Target, 7,8-dihydroneopterin aldolase: MDGDVHDRIILEGMVFHGRHGVLPAERELGQPFIVDVELRLDLRPAGLSDDLAQTVDYGEVHRLAKQVVEGEPAGLTETVAERIASATLEEHPLVEVVRVKVKKPNVRLDDTVLDGSAVEILRRRP

Starting antibody Fv: VH: EVKLVESGPELKKPGETVKISCKASGFSLTDFKMNWVKQAPGKGLKWMGWIYALLNKTTYADDFKGRFAFSLETSASTAYLQINNLKNEDTATYFCARRAYNDAGMAYWGQGTTLTVSS VL: DIVMTQAPATLSVTPGDRVSLSCRASQSIKRFLYWYQQKSHESPRLLLKYTSRSTSGIPSRFSGSGSGSDFTLTINSVEPEDVGMYYCQNHFSKKYTFGGGTKLEIK

A model of the two together, with the target as the first chain:
């Protein structure tokens, strides 16, 4: 309980253009995807030392998310989220827990226009 | 099940080029770093670097910048290590290795490819 | 780069002995230390991950400890099949350096 990390670095509302989806139009034309990434790690060492080596460069996390969303298409939004989470944990050993949300803001179900649909996952280092 | 199967032994002369393959099954090469590790006869393990298609990144250890190149053929589920301008000190066993999911430990190893470089 | 130093280079033991293999990092790697066993003419085998966590199929006589820059692999009761090389590896940095190895042999 008291060993859980509650400090977070938060990247919200990153908009990328990707070709994920099972529909031909999604694959050909692409669409915007909105990505949130939350990194949980102990931020006290960096805060006390002012040392970049003690934290995670969120510019690197942004580039990683960008590469995944703009790169090889996946059929499922769940796969996109999983790729971002897995790569984040792999590239950033200081991160104990990562939360990833991937939103399609332009979604229509039959004659209903939504403010979007989203997948949100939480992954932790074992 | 995850498996890595490397190409067979190579006998080469100095100055030649070799391309070692590592065929993967049970996972997508796109989703995991593929590591390469050198072991000269009677010596320890030396990490050479990795290639990571998902992020379009390749990293080489300092001693392996220049003559060494990693590549992937994703449609054939095969990773490659190419060594140009072979030297006698390139004589070694070369392993491909993949780490466990969401953990850095190298859990899966190829059987190794023995390269002998002699005149 | 983070330098990984293992000691001793060779360890000669009698079956049943409790032995400890040392691994030291040139800077803190927290607990991102991995142990491998390599038997003669075989590929390396992951023994312990994240300093002390066992992997499937690894005998319970293998345990790990340490954090920061000093780490230990302990074999509680050495068996003849444990002969081989033992390597530590850092995964804290993006360059996954190995230690030089410790050879375990039967006296």
């Amino acid at each position: 309980m008291d060993g859980d990390v509650h400090d977070r670095i938060i990247l919200e509302g990153m908009v990328f253009h990707g070709r994920h989806g099972v529909l031909p139009a999604e694959r050909e034309l692409g669409q915007p995807f909105i990505v949130d990434v939350e990194l949980r790690l102990d931020l006290r060492p960096a805060g006390l030392s002012d040392d970049l080596a003690q934290t995670v460069d969120y510019g690197e996390v942004h580039r990683l998310a960008k590469q995944v969303v703009e790169g090889e298409p996946a059929g499922l939004t769940e796969t996109v989220a999983e790729r971002i989470a897995s790569a984040t944990l792999e590239e950033h050993p200081l991160v104990e827990v990562v939360r990833v949300k991937v939103k399609k803001p332009n979604v229509r179900l039959d004659d209903t226009v939504l403010d979007g649909s989203a997948v949100e996952i939480l992954r932790r280092r074992p | 099940e995850v498996k890595l199967v490397e190409s067979g032994p190579e006998l080469k002369k100095p100055g030649e080029t070799v391309k070692i393959s590592c065929k993967a099954s049970g996972f997508s090469l796109t989703d995991f770093k593929m590591n390469w590790v050198k072991q000269a006869p009677g010596k320890g393990l030396k990490w050479m670097g990795w290639i990571y298609a998902l992020l379009n990144k390749t990293t080489y250890a300092d001693d392996f910048k220049g003559r060494f190149a990693f590549s992937l053929e994703t449609s054939a589920s095969t990773a490659y290590l190419q060594i140009n301008n072979l030297k006698n000190e390139d004589t070694a066993t070369y392993f491909c290795a993949r780490r466990a999911y969401n953990d850095a430990g190298m859990a899966y190893w190829g059987q190794g490819t023995t390269l002998t470089v002699s005149s | 780069d983070i330098v990984m130093t293992q000691a001793p280079a060779t360890l000669s033991v009698t079956p049943g002995d409790r032995v400890s293999l040392s691994c030291r990092a040139s800077q803190s790697i927290k607990r991102f230390l991995y142990w491998y066993q390599q038997k003669s003419h075989e590929s390396p085998r992951l023994l312990l991950k994240y300093t002390s966590r066992s992997t499937s199929g690894i005998p319970s006589r293998f345990s790990g400890s340490g954090s920061g820059s000093d780490f230990t692999l302990t074999i509680n009761s050495v068996e003849p099949e444990d002969v081989g090389m033992y390597y530590c590896q850092n995964h804290f940095s993006k360059k996954y350096t190995f230690g030089g190895g410790t050879k375990l042999e039967i006296k």

Residues were numbered sequentially along each chain, not by an antibody scheme. All structures and binding changes came from a computational model judging predicted interfaces, and none was measured.

The site lay across target helices and neighbouring loops. Heavy-chain L54 and L55 covered a largely nonpolar patch around target L64, V68 and A87. Beside it, target E90 and E91 paired with heavy-chain K33, K57 and R99, while target R83 paired with heavy-chain D31. Light-chain K30, F32 and F92 gathered around the target loop bearing P93 and L94. Each step made one change to the working design, the best one found up to that point.

## Step 1: heavy-chain L55A

The L55A substitution sharply reduced predicted affinity for the target. In CDR-H2, the leucine had rested against target L64, Q67, A87 and E91, whereas the alanine variant could not be placed reliably. Cutting the side chain to a methyl group probably left this patch uncovered. The change was dropped.

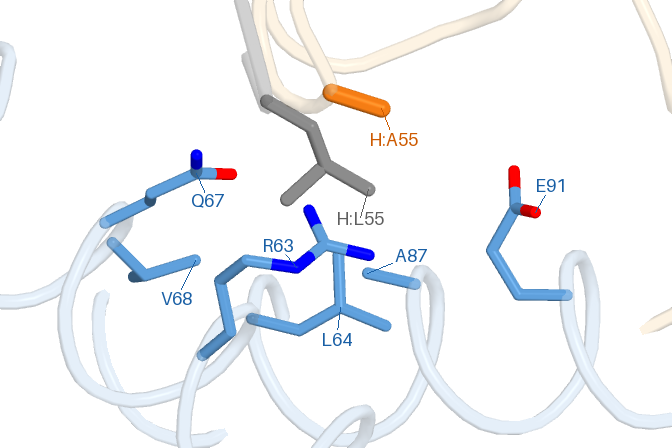
Heavy-chain L55A near target L64, Q67, A87 and E91, with the old side chain gray, the new one orange and target residues blue. These views use one predicted model apiece and draw its polar contacts as dashes; the discussion ignores those that don't recur across predictions.

## Step 2: heavy-chain L55F

Introducing L55F also greatly lowered the modelled affinity. Phenylalanine offered ample nonpolar surface for the same patch, yet gave no dependable binding geometry. With both a smaller and a larger residue failing, the site appeared to need leucine's shape as well as its hydrophobicity. L55 stayed.

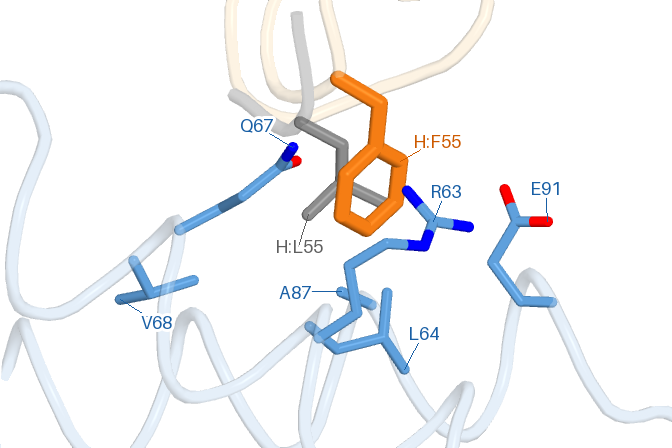
Heavy-chain L55F beside target L64, Q67, V68 and A87.

## Step 3: heavy-chain A104L

The computed effect of A104L on binding was strongly positive. This CDR-H3 alanine had made no consistent target contact, but leucine reached target E90, plausibly burying the carbon portion of that residue. The added packing seemed to outweigh the loss of heavy-chain L55's contact with target Q67 and of hydrogen bonds from heavy-chain Y101 and N102 to target E82 and S86, respectively. A104L entered the working design.

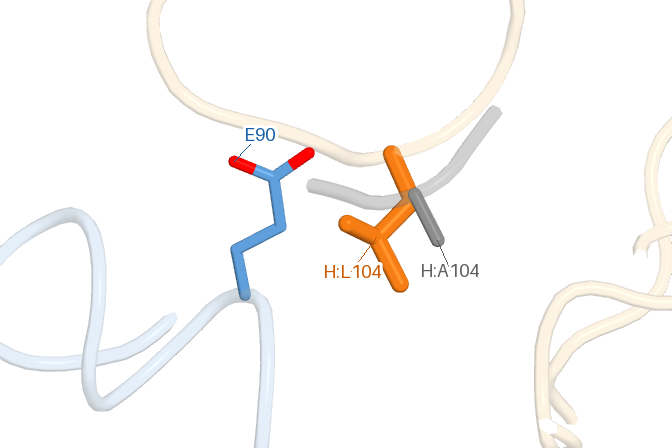
Heavy-chain A104L with target E90.

## Step 4: light-chain F32Y

F32Y was predicted to be a major impairment. The CDR-L1 ring still lay against target P93 and R125, and tyrosine added a hydrogen bond to the P93 backbone. Elsewhere, heavy-chain Y101 regained its bond to target E82, while heavy-chain T30 lost its packing against target E72. These contacts did not explain so large a decline, though removing water from the new hydroxyl may have been costly. F32 was retained.

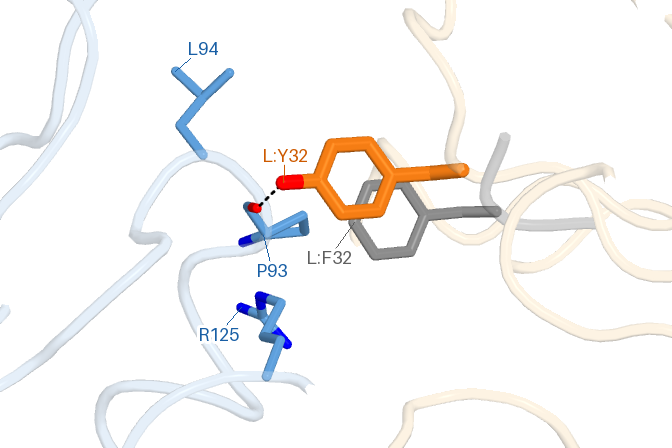
Light-chain F32Y beside target P93, L94 and R125.

## Step 5: heavy-chain L54V

The L54V substitution markedly reduced computed affinity. Leucine in this CDR-H2 position had touched target V68 and R83, and with valine the complex became uncertain. Being shorter and branched nearer the backbone, valine may have been unable to span the two. The working design kept L54.

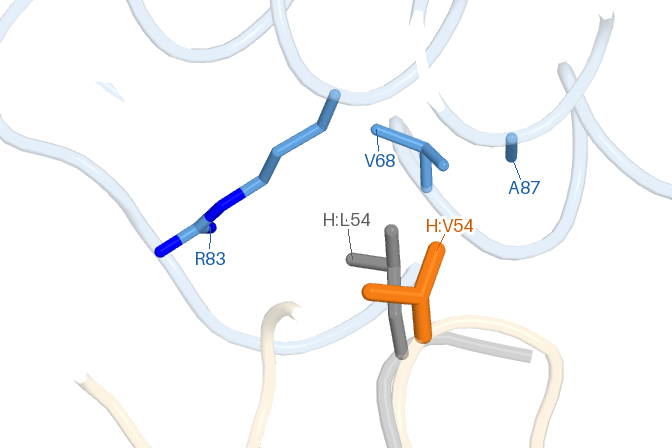
Heavy-chain L54V near target V68, R83 and A87.

## Step 6: heavy-chain L54Y

Introducing L54Y lowered the expected affinity steeply. No trustworthy arrangement emerged to replace leucine's contacts with target V68 and R83. Taken with valine, the bulky, more polar tyrosine suggested a close fit around a medium-sized aliphatic side chain. It too was discarded.

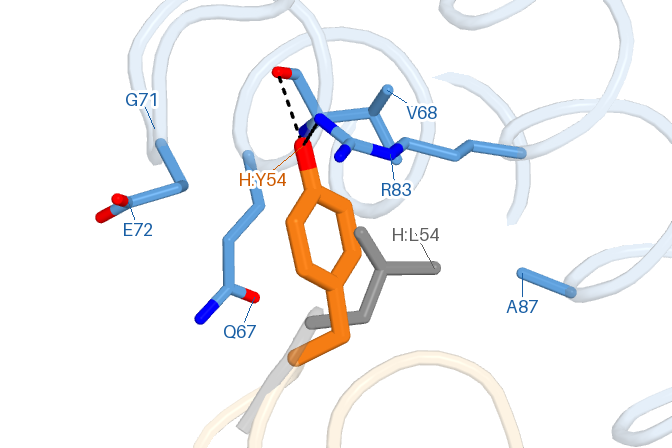
Heavy-chain L54Y among target Q67, V68, E72 and R83.

## Step 7: heavy-chain K33E

The predicted effect of K33E was strongly negative. In the working design, this CDR-H1 lysine lay against target E90 and formed salt bridges with both E90 and E91. The glutamate variant had no well-defined placement, most likely because it exchanged attraction for repulsion at the acidic pair. K33 remained.

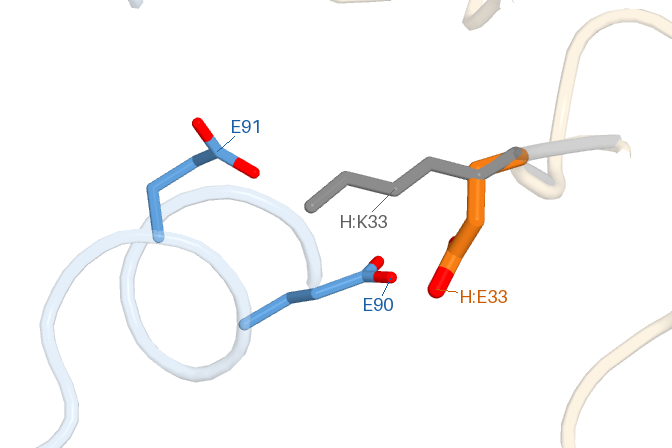
Heavy-chain K33E, laid onto the earlier design's pose, with target E90 and E91.

## Step 8: heavy-chain N102D

N102D was a probable wash for modelled binding. The CDR-H3 asparagine had leaned on target P126, which aspartate only grazed. The similar shapes of the two residues, and perhaps the small worth of that contact, could account for the indifference. The change was not carried forward.

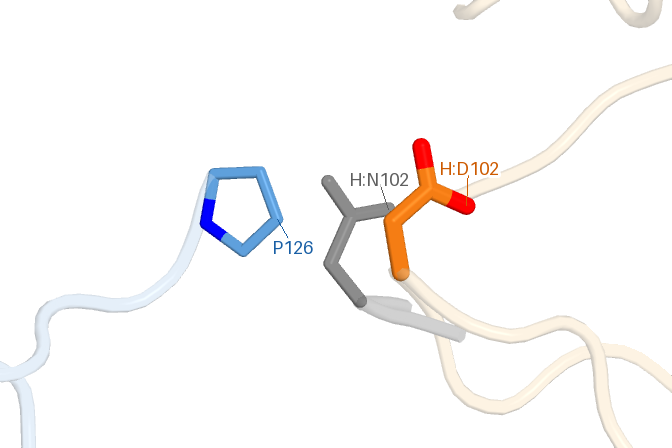
Heavy-chain N102D next to target P126.

## Step 9: heavy-chain K57F

The K57F substitution greatly reduced predicted affinity. It removed a CDR-H2 salt bridge to target E91, and the variant could not be positioned with confidence. An uncharged ring presumably made a poor partner for the carboxylate, even with heavy-chain K33 still present. The lysine was kept.

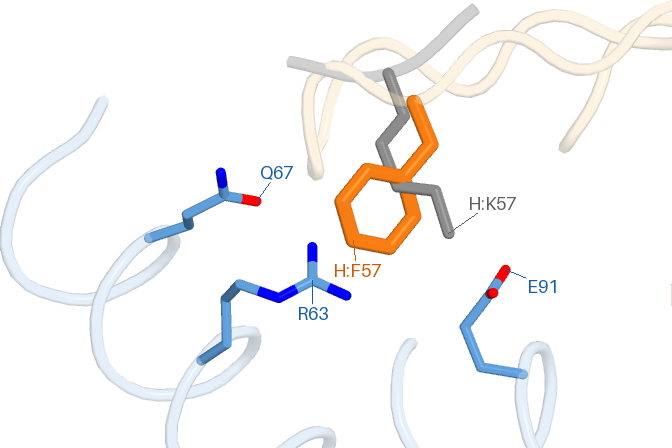
Heavy-chain K57F near target R63, Q67 and E91.

## Step 10: heavy-chain Y52K

Introducing Y52K cut the computed affinity severely. The CDR-H2 tyrosine had only brushed target A87, E90 and E91, yet lysine left the binding geometry unresolved. Those light contacts explained little. The ring may have supported its loop, or another positive charge may have crowded the nearby lysines. Y52 stayed.

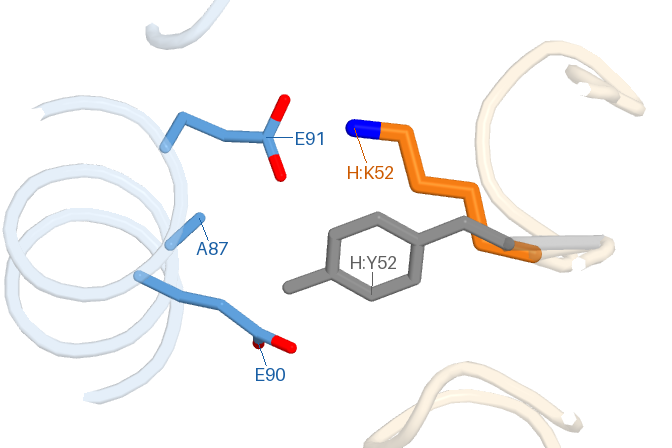
Heavy-chain Y52K, laid onto the earlier design's pose, with target A87, E90 and E91.

## Step 11: light-chain Y96R

The modelled effect of Y96R on binding was heavily negative. This CDR-L3 tyrosine had made only marginal contact with target E90, and arginine yielded no reliable complex. Residues here often help seat the light chain against the heavy chain, so the cost may have been structural. The change was rejected: a nearby glutamate had again not been enough to favor a new positive charge.

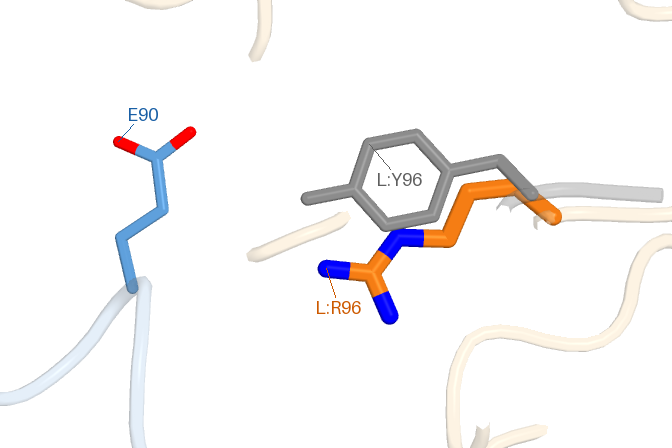
Light-chain Y96R with target E90.

## Step 12: light-chain H91A

H91A brought a predicted improvement. Both histidine and alanine at this CDR-L3 position scarcely reached target P93, and the contacts that shifted belonged to the heavy chain. There, Y52 settled against target A87, L55 recovered target Q67, and R99 gained a hydrogen bond to the backbone of target E90. Meanwhile, heavy-chain T30 lost its packing with target E72, and heavy-chain K33 lost its packing and salt bridge with target E90. Removing bulk perhaps let the loops sit more favorably. H91A joined heavy-chain A104L in the working design.

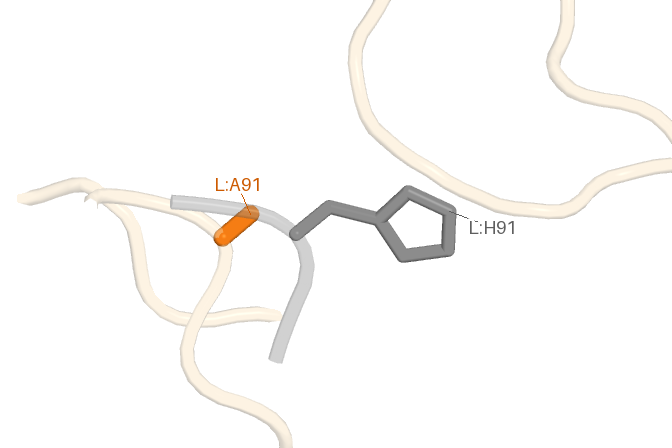
Light-chain H91A, with no target residue close enough to be drawn.

## Step 13: light-chain F92L

The F92L substitution enhanced the expected affinity. Leucine, like phenylalanine, rested against target L94, so the contacts alone did not reveal why. A smaller, more flexible side chain may have fitted that loop better while remaining nonpolar. F92L was carried forward.

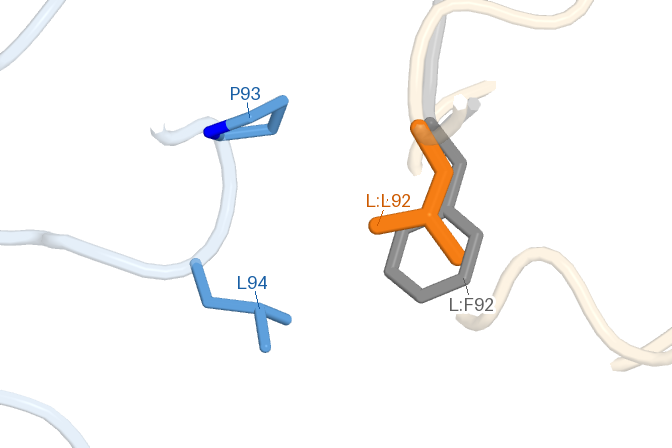
Light-chain F92L beside target P93 and L94.

## Step 14: heavy-chain T30I

Introducing T30I left predicted affinity about where it was. The CDR-H1 threonine had by now only skimmed target E72 and R83, whereas isoleucine pressed against E72. Extra nonpolar contact with this charged loop residue apparently offered little, and T30 was retained.

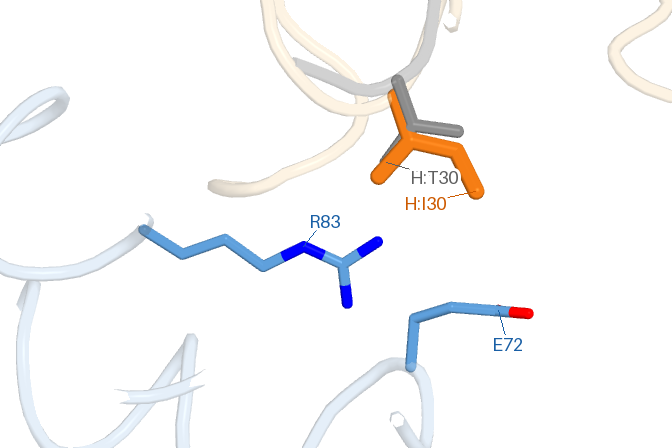
Heavy-chain T30I near target E72 and R83.

## Step 15: heavy-chain Y101K

The computed effect of Y101K was essentially neutral. The CDR-H3 tyrosine had lain against target E82 and hydrogen-bonded to it. Lysine kept the packing, formed a salt bridge with E82 and hydrogen-bonded to target S86, while heavy-chain Y52 gained contact with target E91. The cost of desolvating and ordering a lysine may have cancelled these gains. The working design kept Y101.

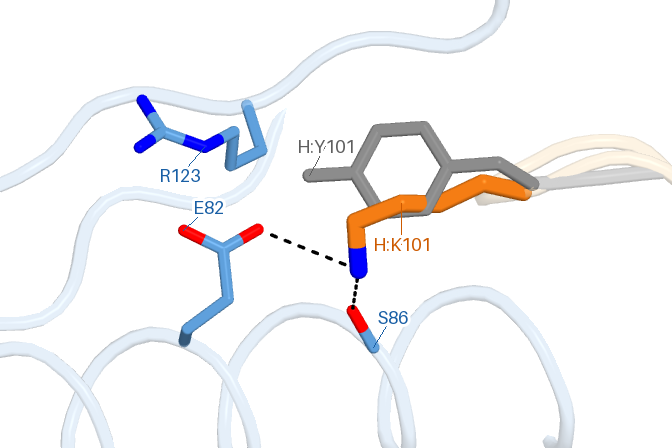
Heavy-chain Y101K with target E82, S86 and R123.

## The resulting design

The best design combined heavy-chain A104L with light-chain H91A/F92L. It was predicted to bind far better than the start, with a confidently modelled interface.

Final sequence: VH: EVKLVESGPELKKPGETVKISCKASGFSLTDFKMNWVKQAPGKGLKWMGWIYALLNKTTYADDFKGRFAFSLETSASTAYLQINNLKNEDTATYFCARRAYNDLGMAYWGQGTTLTVSS VL: DIVMTQAPATLSVTPGDRVSLSCRASQSIKRFLYWYQQKSHESPRLLLKYTSRSTSGIPSRFSGSGSGSDFTLTINSVEPEDVGMYYCQNALSKKYTFGGGTKLEIK

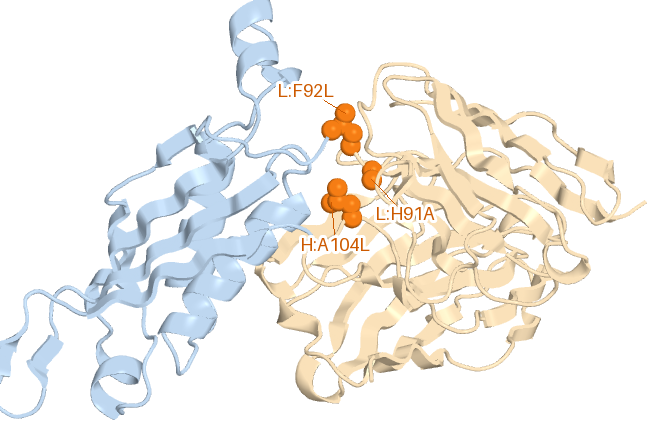
The whole final complex, with the target pale blue, the binder pale orange and side chains that differ from the start as orange spheres.

The predictions favored a binder anchored by fitted nonpolar side chains and well-placed charges. Leucines at heavy-chain 54 and 55 suited the patch around target L64, V68 and A87. Positive side chains at heavy-chain 33 and 57 suited target E91. Heavy-chain R99 and D31 supplied further salt bridges to target E90 and R83, although neither was varied.

Around target P93 and L94, the predictions preferred phenylalanine at light-chain 32, a small residue at light-chain 91 and leucine at light-chain 92. They also favored leucine at heavy-chain 104, which in the final complex lay against target P93 and R125 rather than E90. Heavy-chain 30, 101 and 102 each tolerated the one alternative tried, without benefit.

The changes to avoid, on these predictions, were shrinking or enlarging the CDR-H2 leucines, removing the lysines facing target E91, adding a hydroxyl to light-chain F32, and replacing heavy-chain Y52 or light-chain Y96 with a positively charged residue.